Substitutions in a minibinder against a putative gamma-glutamylcyclotransferase

Target, from a Deltaproteobacteria bacterium: MTGALFVYGTLMSEAVMRSLTGRGFPRRRATLLGYGCGVSDAGYPFITPRTGGHVEGLLVEGLDAESLRRLDRYEDEGRLYLRRSVEVLADGGRIACDTYVGNLAVLRPVATAG

Starting binder, 81 residues: GDARRLFLAAVRALKRLLEPELPKADDDDRALLRFLIARLDEIERSGSFSAEARAVVRKYLKALFALMREREFRRERRRQQ

The two are predicted to dock like this:
Amino acid sequence: MTGALFVYGTLMSEAVMRSLTGRGFPRRRATLLGYGCGVSDAGYPFITPRTGGHVEGLLVEGLDAESLRRLDRYEDEGRLYLRRSVEVLADGGRIACDTYVGNLAVLRPVATAG
Amino acid sequence: GDARRLFLAAVRALKRLLEPELPKADDDDRALLRFLIARLDEIERSGSFSAEARAVVRKYLKALFALMREREFRRERRRQQ
């Protein structure tokens, strides 16, 4: 059982990936369509759906379940980032995989009765 | 306040520590360093001190330490050969 992940930040580094998971994985250039890369006021890079947009990165394949759990912990999945299913272009074909999108809903609710 | 000022000073200091390493790095390390420097620059420019900004900087420090550990491991193996 193996998974695939589109990465666009620090996980593009082989050194980071190896340090976090204990191994290397096959990687190839990929483009995520329908998303754009934004930066929050805090300099926090994230991707969100954007008609006509694209994000360049790497498709990492062959990820075992333990490696994915370690990557989820590193990305603070469920809090800082959310892992979502997407489709990327790689080598002229469409490949289904996951990616980490920013969790903009982490912000506290606005004050009531405004 | 003082905590925000100290955080932004630390961001500036970290960015300045990384910049001289950029021309020395191999291709993979250079890409990571360039990414980190650009993101730290955005945090400094924005002046942000949110919980999100601090969490992201902690993640960047983890990535940097991972890079440093891998470089030291490679240097040690070369010395033993």
């Amino acid at each position: 059982m193996t998974g695939a992940l589109f990465v666009y930040g620090t996980l593009m580094s082989e050194a980071v990936m190896r340090s976090l998971t204990g191994r290397g994985f096959p990687r190839r250039r990929a483009t995520l369509l329908g998303y754009g890369c934004g930066v929050s006021d805090a300099g926090y890079p994230f991707i969100t759906p954007r008609t006509g947009g694209h994000v360049e990165g790497l498709l990492v394949e062959g990820l075992d379940a333990e490696s994915l759990r370690r990557l989820d912990r590193y990305e603070d999945e469920g809090r800082l980032y959310l892992r979502r299913s997407v489709e990327v272009l790689a080598d002229g074909g469409r490949i289904a995989c996951d990616t980490y999108v920013g969790n903009l809903a982490v912000l506290r609710p606005v004050a009531t009765a405004g | 306040g003082d905590a925000r000022r100290l955080f932004l000073a630390a961001v500036r200091a970290l960015k300045r520590l990384l910049e001289p390493e950029l021309p020395k790095a191999d291709d993979d390390d250079r890409a990571l360093l360039r990414f980190l420097i650009a993101r730290l620059d955005e945090i400094e420019r924005s002046g942000s001190f949110s919980a999100e900004a601090r969490a992201v900087v902690r993640k960047y420090l983890k990535a940097l330490f991972a890079l440093m550990r891998e470089r030291e491991f490679r240097r040690e193996r070369r010395r033993q050969q």

The site included the target's Gly9 and Thr10, a helical stretch from Glu14 to Leu20, the segment from Val39 to Pro45, and the region from Tyr74 to Tyr81. The binder faced it with its second and third helices. All structures were computer models, and effects on binding were predicted from them, not measured.

The first design combined Arg39Leu in helix 2 with Glu52Asp and Ala63Ile in helix 3. Arg39 had rested on target Pro45, Glu52 had grazed target Tyr44 and Leu80, and Ala63 had met target Thr10. The set was predicted to be damaging, and the starting binder remained the incumbent, or best design so far. No reliable complex emerged to show why.

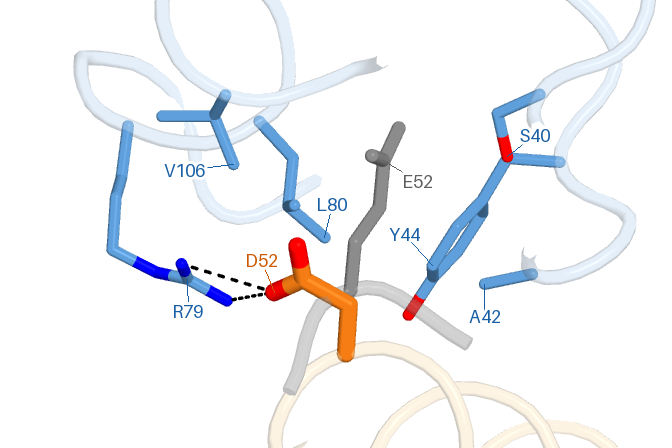
Glu52Asp near target Tyr44, Arg79 and Leu80, with the old side chain gray, the new one orange and target residues blue. These views use one predicted model apiece and draw its polar contacts as dashes; a bond that most other predictions lack is treated as absent in the text.

Val56Ala shortened a helix 3 side chain lying against target Tyr44. It was predicted to be advantageous and became the incumbent. Ala56 still touched Tyr44 and added a hydrogen bond to it through the binder backbone, while binder Tyr60 gained one to the backbone of target Gly43. The smaller side chain probably let the helix settle closer.

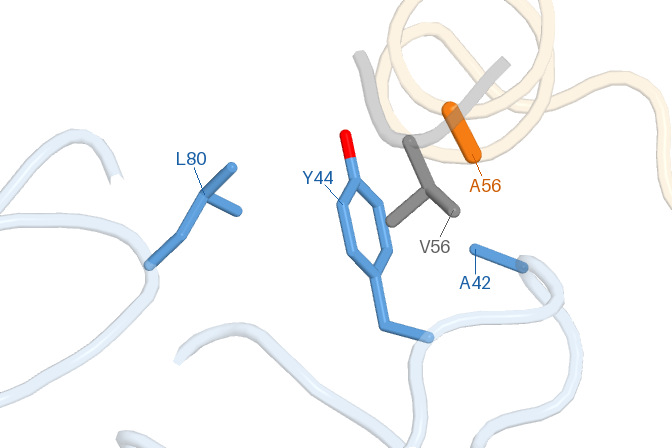
Val56Ala beside target Ala42, Tyr44 and Leu80.

Phe35Ala in helix 2 was paired with Glu52Asp. Phe35 had covered target Gly9, Thr10 and Pro45. Glu52 by now had a backbone hydrogen bond to target Tyr44, a salt bridge with target Arg79 and contact with target Val106. The result was a large predicted loss. Without a credible pose, neither substitution could be singled out.

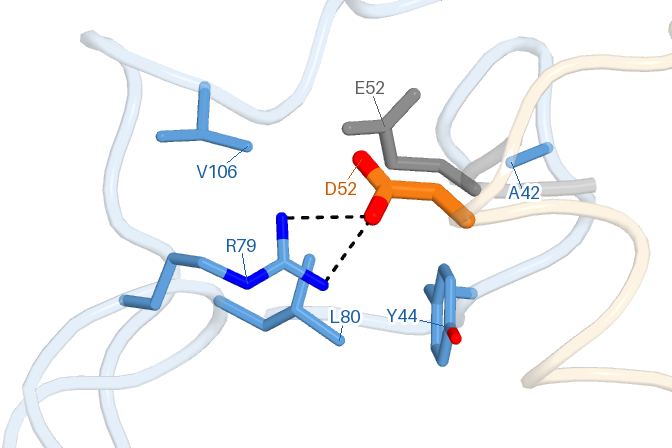
Glu52Asp among target Tyr44, Arg79 and Val106.

Arg39Trp came with Ser48Asn, in the loop between helices 2 and 3. Arg39 had leaned on target Pro45, and Ser48 had hydrogen-bonded to the backbone of target Asp41. This design was expected to be a much weaker binder. Its placement was too uncertain to reveal a cause.

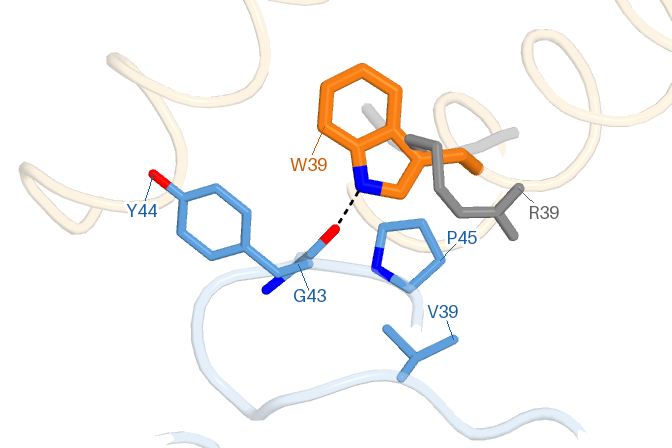
Arg39Trp near target Val39, Gly43 and Pro45.

Glu42Val in helix 2 accompanied Glu52Asp. Glu42 had touched target Val39, and Glu52 had engaged target Tyr44, Arg79 and Val106. The pair was predicted to be highly advantageous, and both were carried forward. Val42 contacted target Val39 and Gly43, while Asp52 kept the backbone hydrogen bond and salt bridge but no longer reached Val106. A nonpolar side chain plausibly suited that patch better than a carboxylate, though its share of the gain was not isolated.

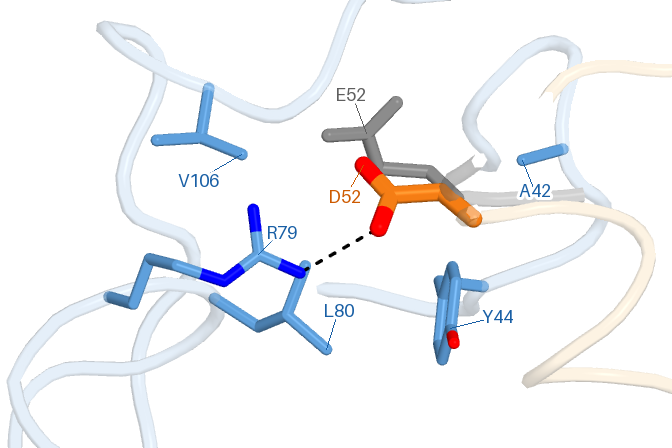
Glu52Asp with target Tyr44, Arg79 and Val106.

Leu32Asn and Val42Ala both altered helix 2, where Leu32 had lain against target Thr10 and Ser13, and Val42 against target Val39 and Gly43. They were predicted to be very harmful. Asn32 retained only Ser13, Ala42 of the binder hardly reached Val39, and binder Arg39 also lost contact with that valine. Thinner nonpolar packing along the helix was the likely cost.

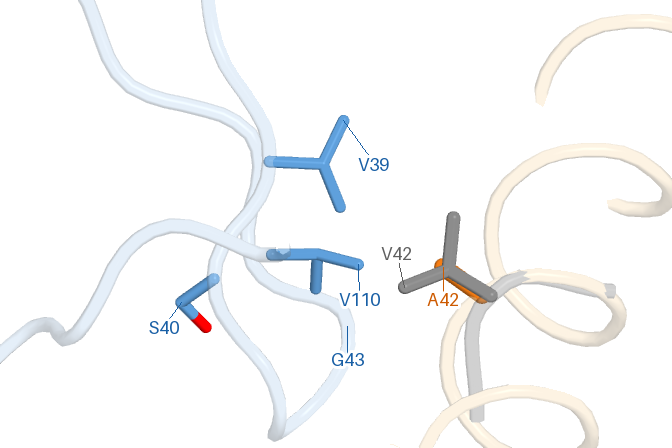
Val42Ala opposite target Val39 and Gly43.

Ser48Asn was then combined with Lys62Tyr in helix 3. In the incumbent, Ser48 only brushed target Asp41 and Ala42, and Lys62 only brushed target Leu20. A predicted gain made this the new incumbent. Asn48 hydrogen-bonded to both the backbone and side chain of Asp41. Tyr62 did the same with target Ser19 and packed against target Leu20 and Tyr74. Turning marginal contacts into close ones apparently outweighed binder Leu32 slipping off target Thr10.

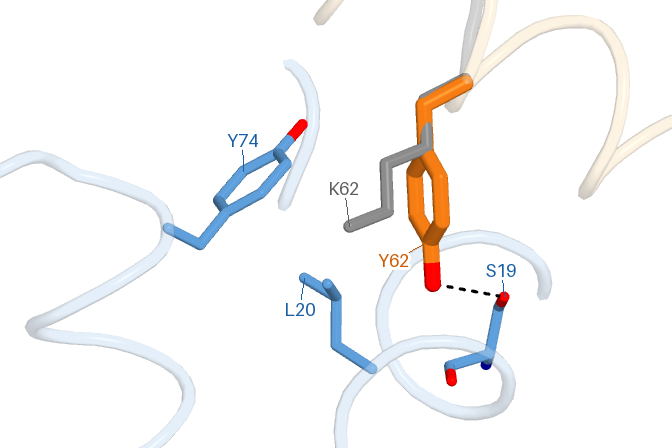
Lys62Tyr beside target Ser19, Leu20 and Tyr74.

Arg39Trp was tried with Ala55Lys and Ala66Val in helix 3. Arg39 had contacted target Val39 and Pro45, Ala55 had skimmed target Tyr44, and Ala66 had sat against target Ala15 and Val16. The combination was predicted to be severely damaging and gave no dependable pose. All three side chains grew, so crowding was possible but unconfirmed.

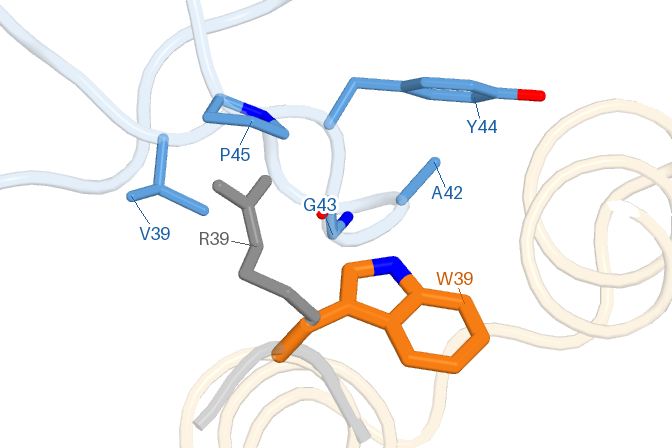
Arg39Trp facing target Val39, Gly43 and Pro45.

Another design carried Arg39Met, Asp52Glu and Tyr60Asp. Arg39 had touched target Val39 and Pro45, Asp52 had bonded to target Tyr44 and Arg79, and Tyr60 in helix 3 had linked target Thr10 with the backbone of target Gly43. A large loss was predicted, with no trustworthy complex. Replacing the central tyrosine with a short, charged residue was a plausible cause, though not one tested alone.

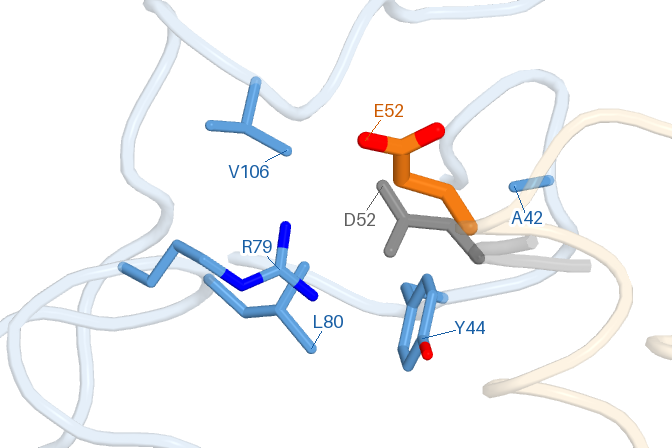
Asp52Glu near target Tyr44 and Arg79.

Leu32Gly and Phe35Leu changed residues that had rested, respectively, on target Ser13 and on target Gly9, Thr10 and Pro45. A far weaker binder was expected, and the model could not place it convincingly. Glycine offers no side chain for packing and tends to destabilize helices, which may have contributed.

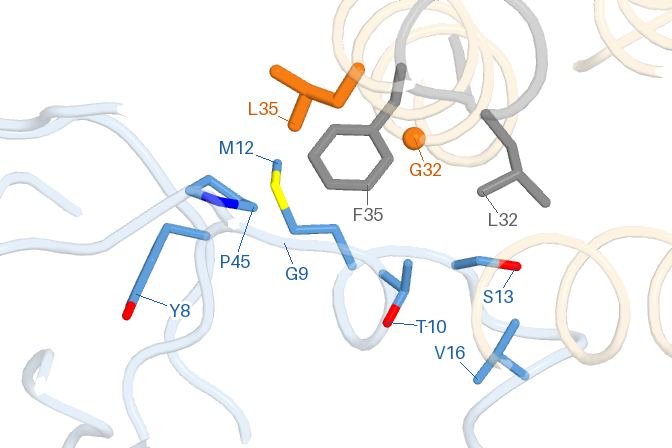
Phe35Leu and Leu32Gly near target Gly9, Thr10, Ser13 and Pro45.

Phe49Asp in the loop joined Ala63Val and Glu76Ala in helix 3. Of the old residues, only Ala63 had a steady contact, with target Thr10. The substitutions were predicted to be helpful and were all kept. Val63 reached target Val16 as well as Thr10, perhaps filling a small gap, while Asp49 and Ala76 made no lasting contact. Binder Leu32 moved from target Ser13 to Thr10, binder Phe35 left Thr10, and binder Val42 left target Gly43.

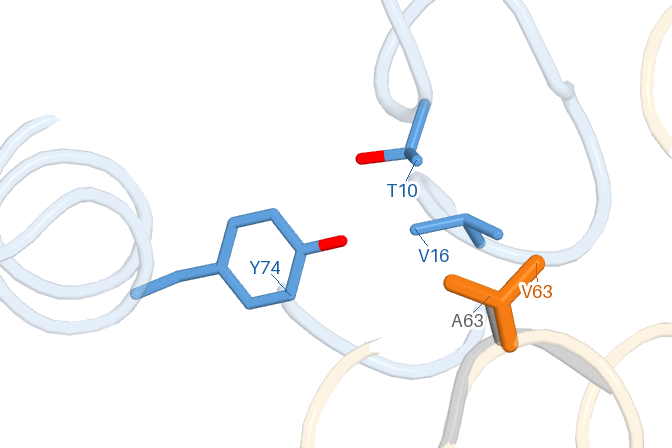
Ala63Val with target Thr10, Val16 and Tyr74.

Asp52Trp and Val63Trp replaced the partner of target Tyr44 and Arg79 and the residue nestled against target Thr10 and Val16. The prediction was a heavy loss, with no well-defined complex. Tryptophan cannot form the salt bridge, and it may have been too bulky at either position.

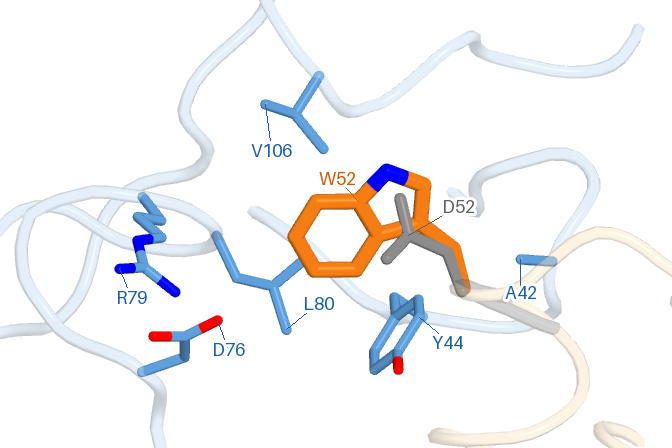
Asp52Trp among target Tyr44, Arg79 and Leu80.

Phe35Asp, Ala55Lys and Val57Leu were made together. Phe35 had covered target Gly9 and Pro45, Ala55 had grazed target Tyr44, and Val57 in helix 3 had no steady partner. The design was expected to be a stronger binder and took over as incumbent. Lys55 formed a salt bridge with target Asp76, despite lying near the like charge of target Arg79. Asp35 and Leu57 made no consistent contact, and binder Arg39 let go of target Val39. The new bridge may have supplied the gain, and the ring at binder position 35 was evidently dispensable in this setting.

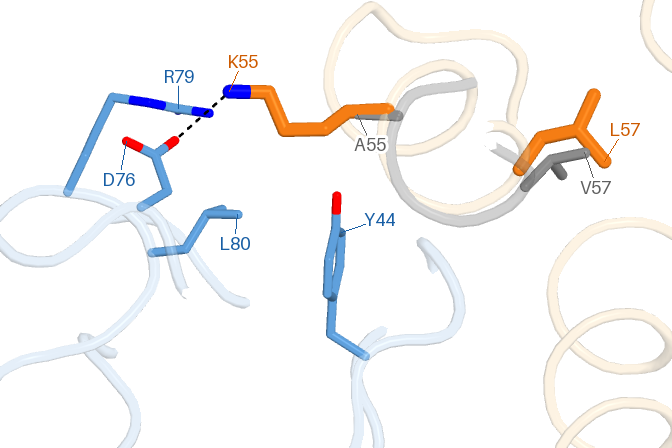
Ala55Lys and Val57Leu, with target Tyr44, Asp76, Arg79 and Leu80.

Lys59Ile, Tyr62Phe and Arg69His all fell in helix 3. Lys59 had packed against target Tyr74 and formed a salt bridge with target Glu75. Tyr62 had hydrogen-bonded to target Ser19 while touching target Leu20 and Tyr74, and Arg69 had just reached Ser19. The set was predicted to be tolerated, with about no change, so the incumbent stayed. Ile59 and Phe62 kept the packing without the polar bonds, and His69 had no stable contact. Packing therefore seemed to matter more here than those bonds.

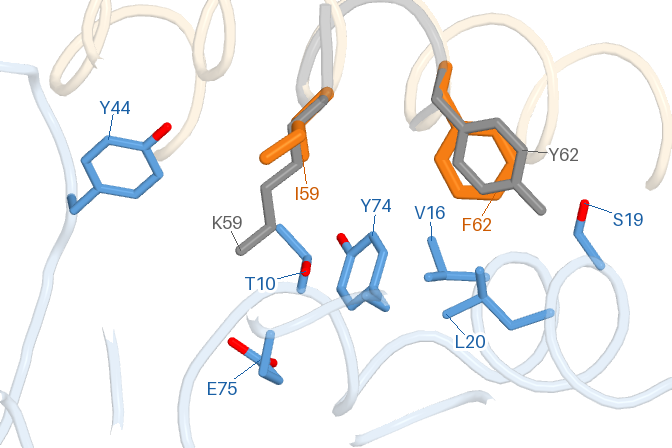
Tyr62Phe and Lys59Ile beside target Ser19, Leu20, Tyr74 and Glu75.

Pro20Arg in helix 1 was combined with Arg39Trp and with Leu67Ile in helix 3. Pro20 had no steady contact, Arg39 lay on target Gly43 and Pro45, and Leu67 skimmed target Ser13 and Ala15. This was predicted to be advantageous, and all three were adopted. Trp39 spread across target Gly9, Val39, Gly43 and Pro45, while Arg20 and Ile67 added no contacts. Binder Tyr60 regained target Thr10, although binder Asn48 lost target Ala42 and binder Tyr62 loosened its hold on target Ser19. Both earlier Trp39 designs had still carried Phe35, which also covered Gly9 and Pro45, so its removal may have made room for the larger ring.

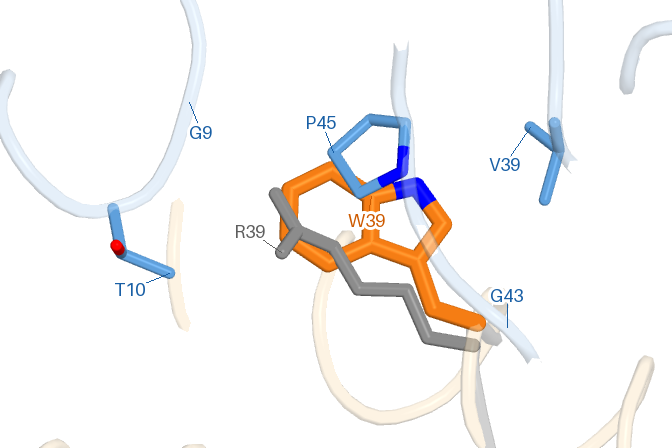
Arg39Trp against target Gly9, Val39, Gly43 and Pro45.

Ala53Val, Ile67Ala and Glu70Asp were spread along helix 3. Ala53 had sat against target Ala42, Ile67 had lightly touched target Ser13 and Ala15, and Glu70 had contacted Ala15 and formed a salt bridge with target Arg18. Together they were predicted to be strongly harmful, and no reliable pose was found. Valine may have crowded Ala42, or aspartate may have fallen short of Arg18.

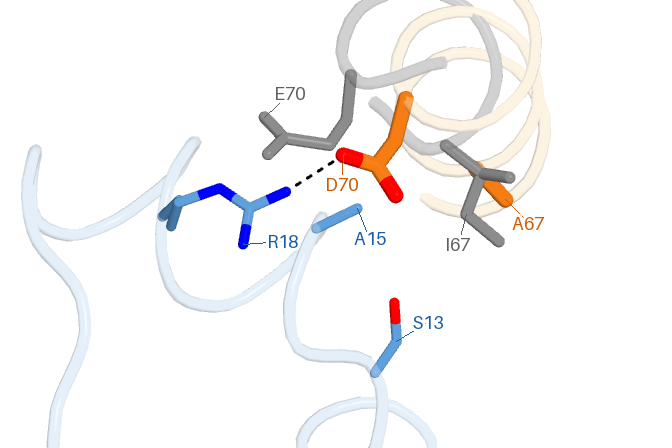
Glu70Asp and Ile67Ala near target Ser13, Ala15 and Arg18.

Asp52Leu, Lys55Tyr and Ala56Tyr changed a cluster early in helix 3. Asp52 and Lys55 had formed salt bridges with target Arg79 and Asp76, Lys55 had also touched target Leu80, and Asp52 and Ala56 had made backbone hydrogen bonds to target Tyr44. The outcome was a large predicted loss. All three new residues packed against Leu80, and Tyr55 and Tyr56 hydrogen-bonded to the backbone of target Tyr74 and to target Tyr81, respectively. However, both salt bridges and both bonds to Tyr44 vanished, as did the bond from binder Ser46 to target Asp41. The added bulk probably forced the binder out of its close fit.

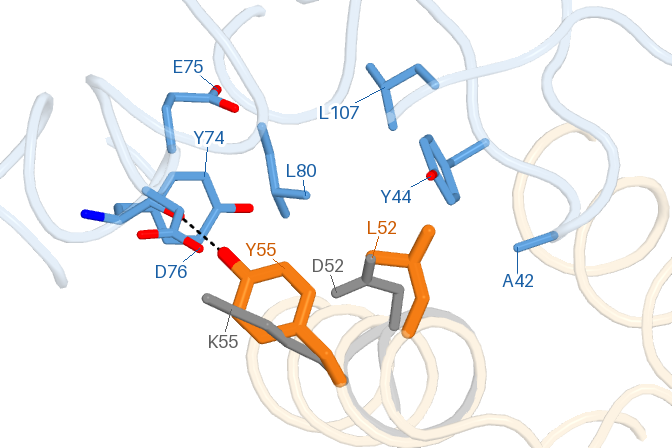
Asp52Leu and Lys55Tyr among target Tyr44, Tyr74, Asp76 and Leu80.

The best design overall was the one that introduced Pro20Arg, Arg39Trp and Leu67Ile. It had a confidently modelled interface and was expected to be a much stronger binder than the start.

Final binder: GDARRLFLAAVRALKRLLERELPKADDDDRALLRDLIAWLDVIERSGNDSADARKALRKYLYVLFAIMREREFRRARRRQQ

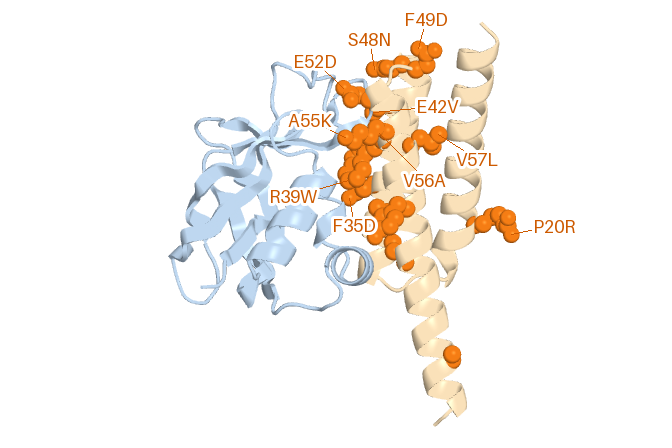
The final complex, with the target pale blue, the binder pale orange and side chains differing from the start shown as orange spheres.

The predictions favored a close fit around the target's Val39 to Pro45 segment. On the binder, that meant a small residue at 56 against target Tyr44, valine at 42 against target Val39, and tryptophan at 39 once Phe35 was gone. Binder Ala53 and Tyr60 flanked this contact, while Ser46 and Asn48 hydrogen-bonded to target Asp41. Favored designs also matched charges, with binder Asp52, Lys55 and Glu70 facing target Arg79, Asp76 and Arg18. Around target Thr10, Val16, Leu20 and Tyr74, they carried leucine at binder position 32, valine at 63 and an aromatic ring at 62, whose hydroxyl appeared optional.

The predictions disfavored designs with bulky residues at binder positions 52, 56 or 63, an aspartate at 60, large rings at both 35 and 39, or reduced nonpolar packing at 32 and 42. Only Val56Ala was tested alone, so the other preferences were inferences from combinations and could depend on neighboring residues.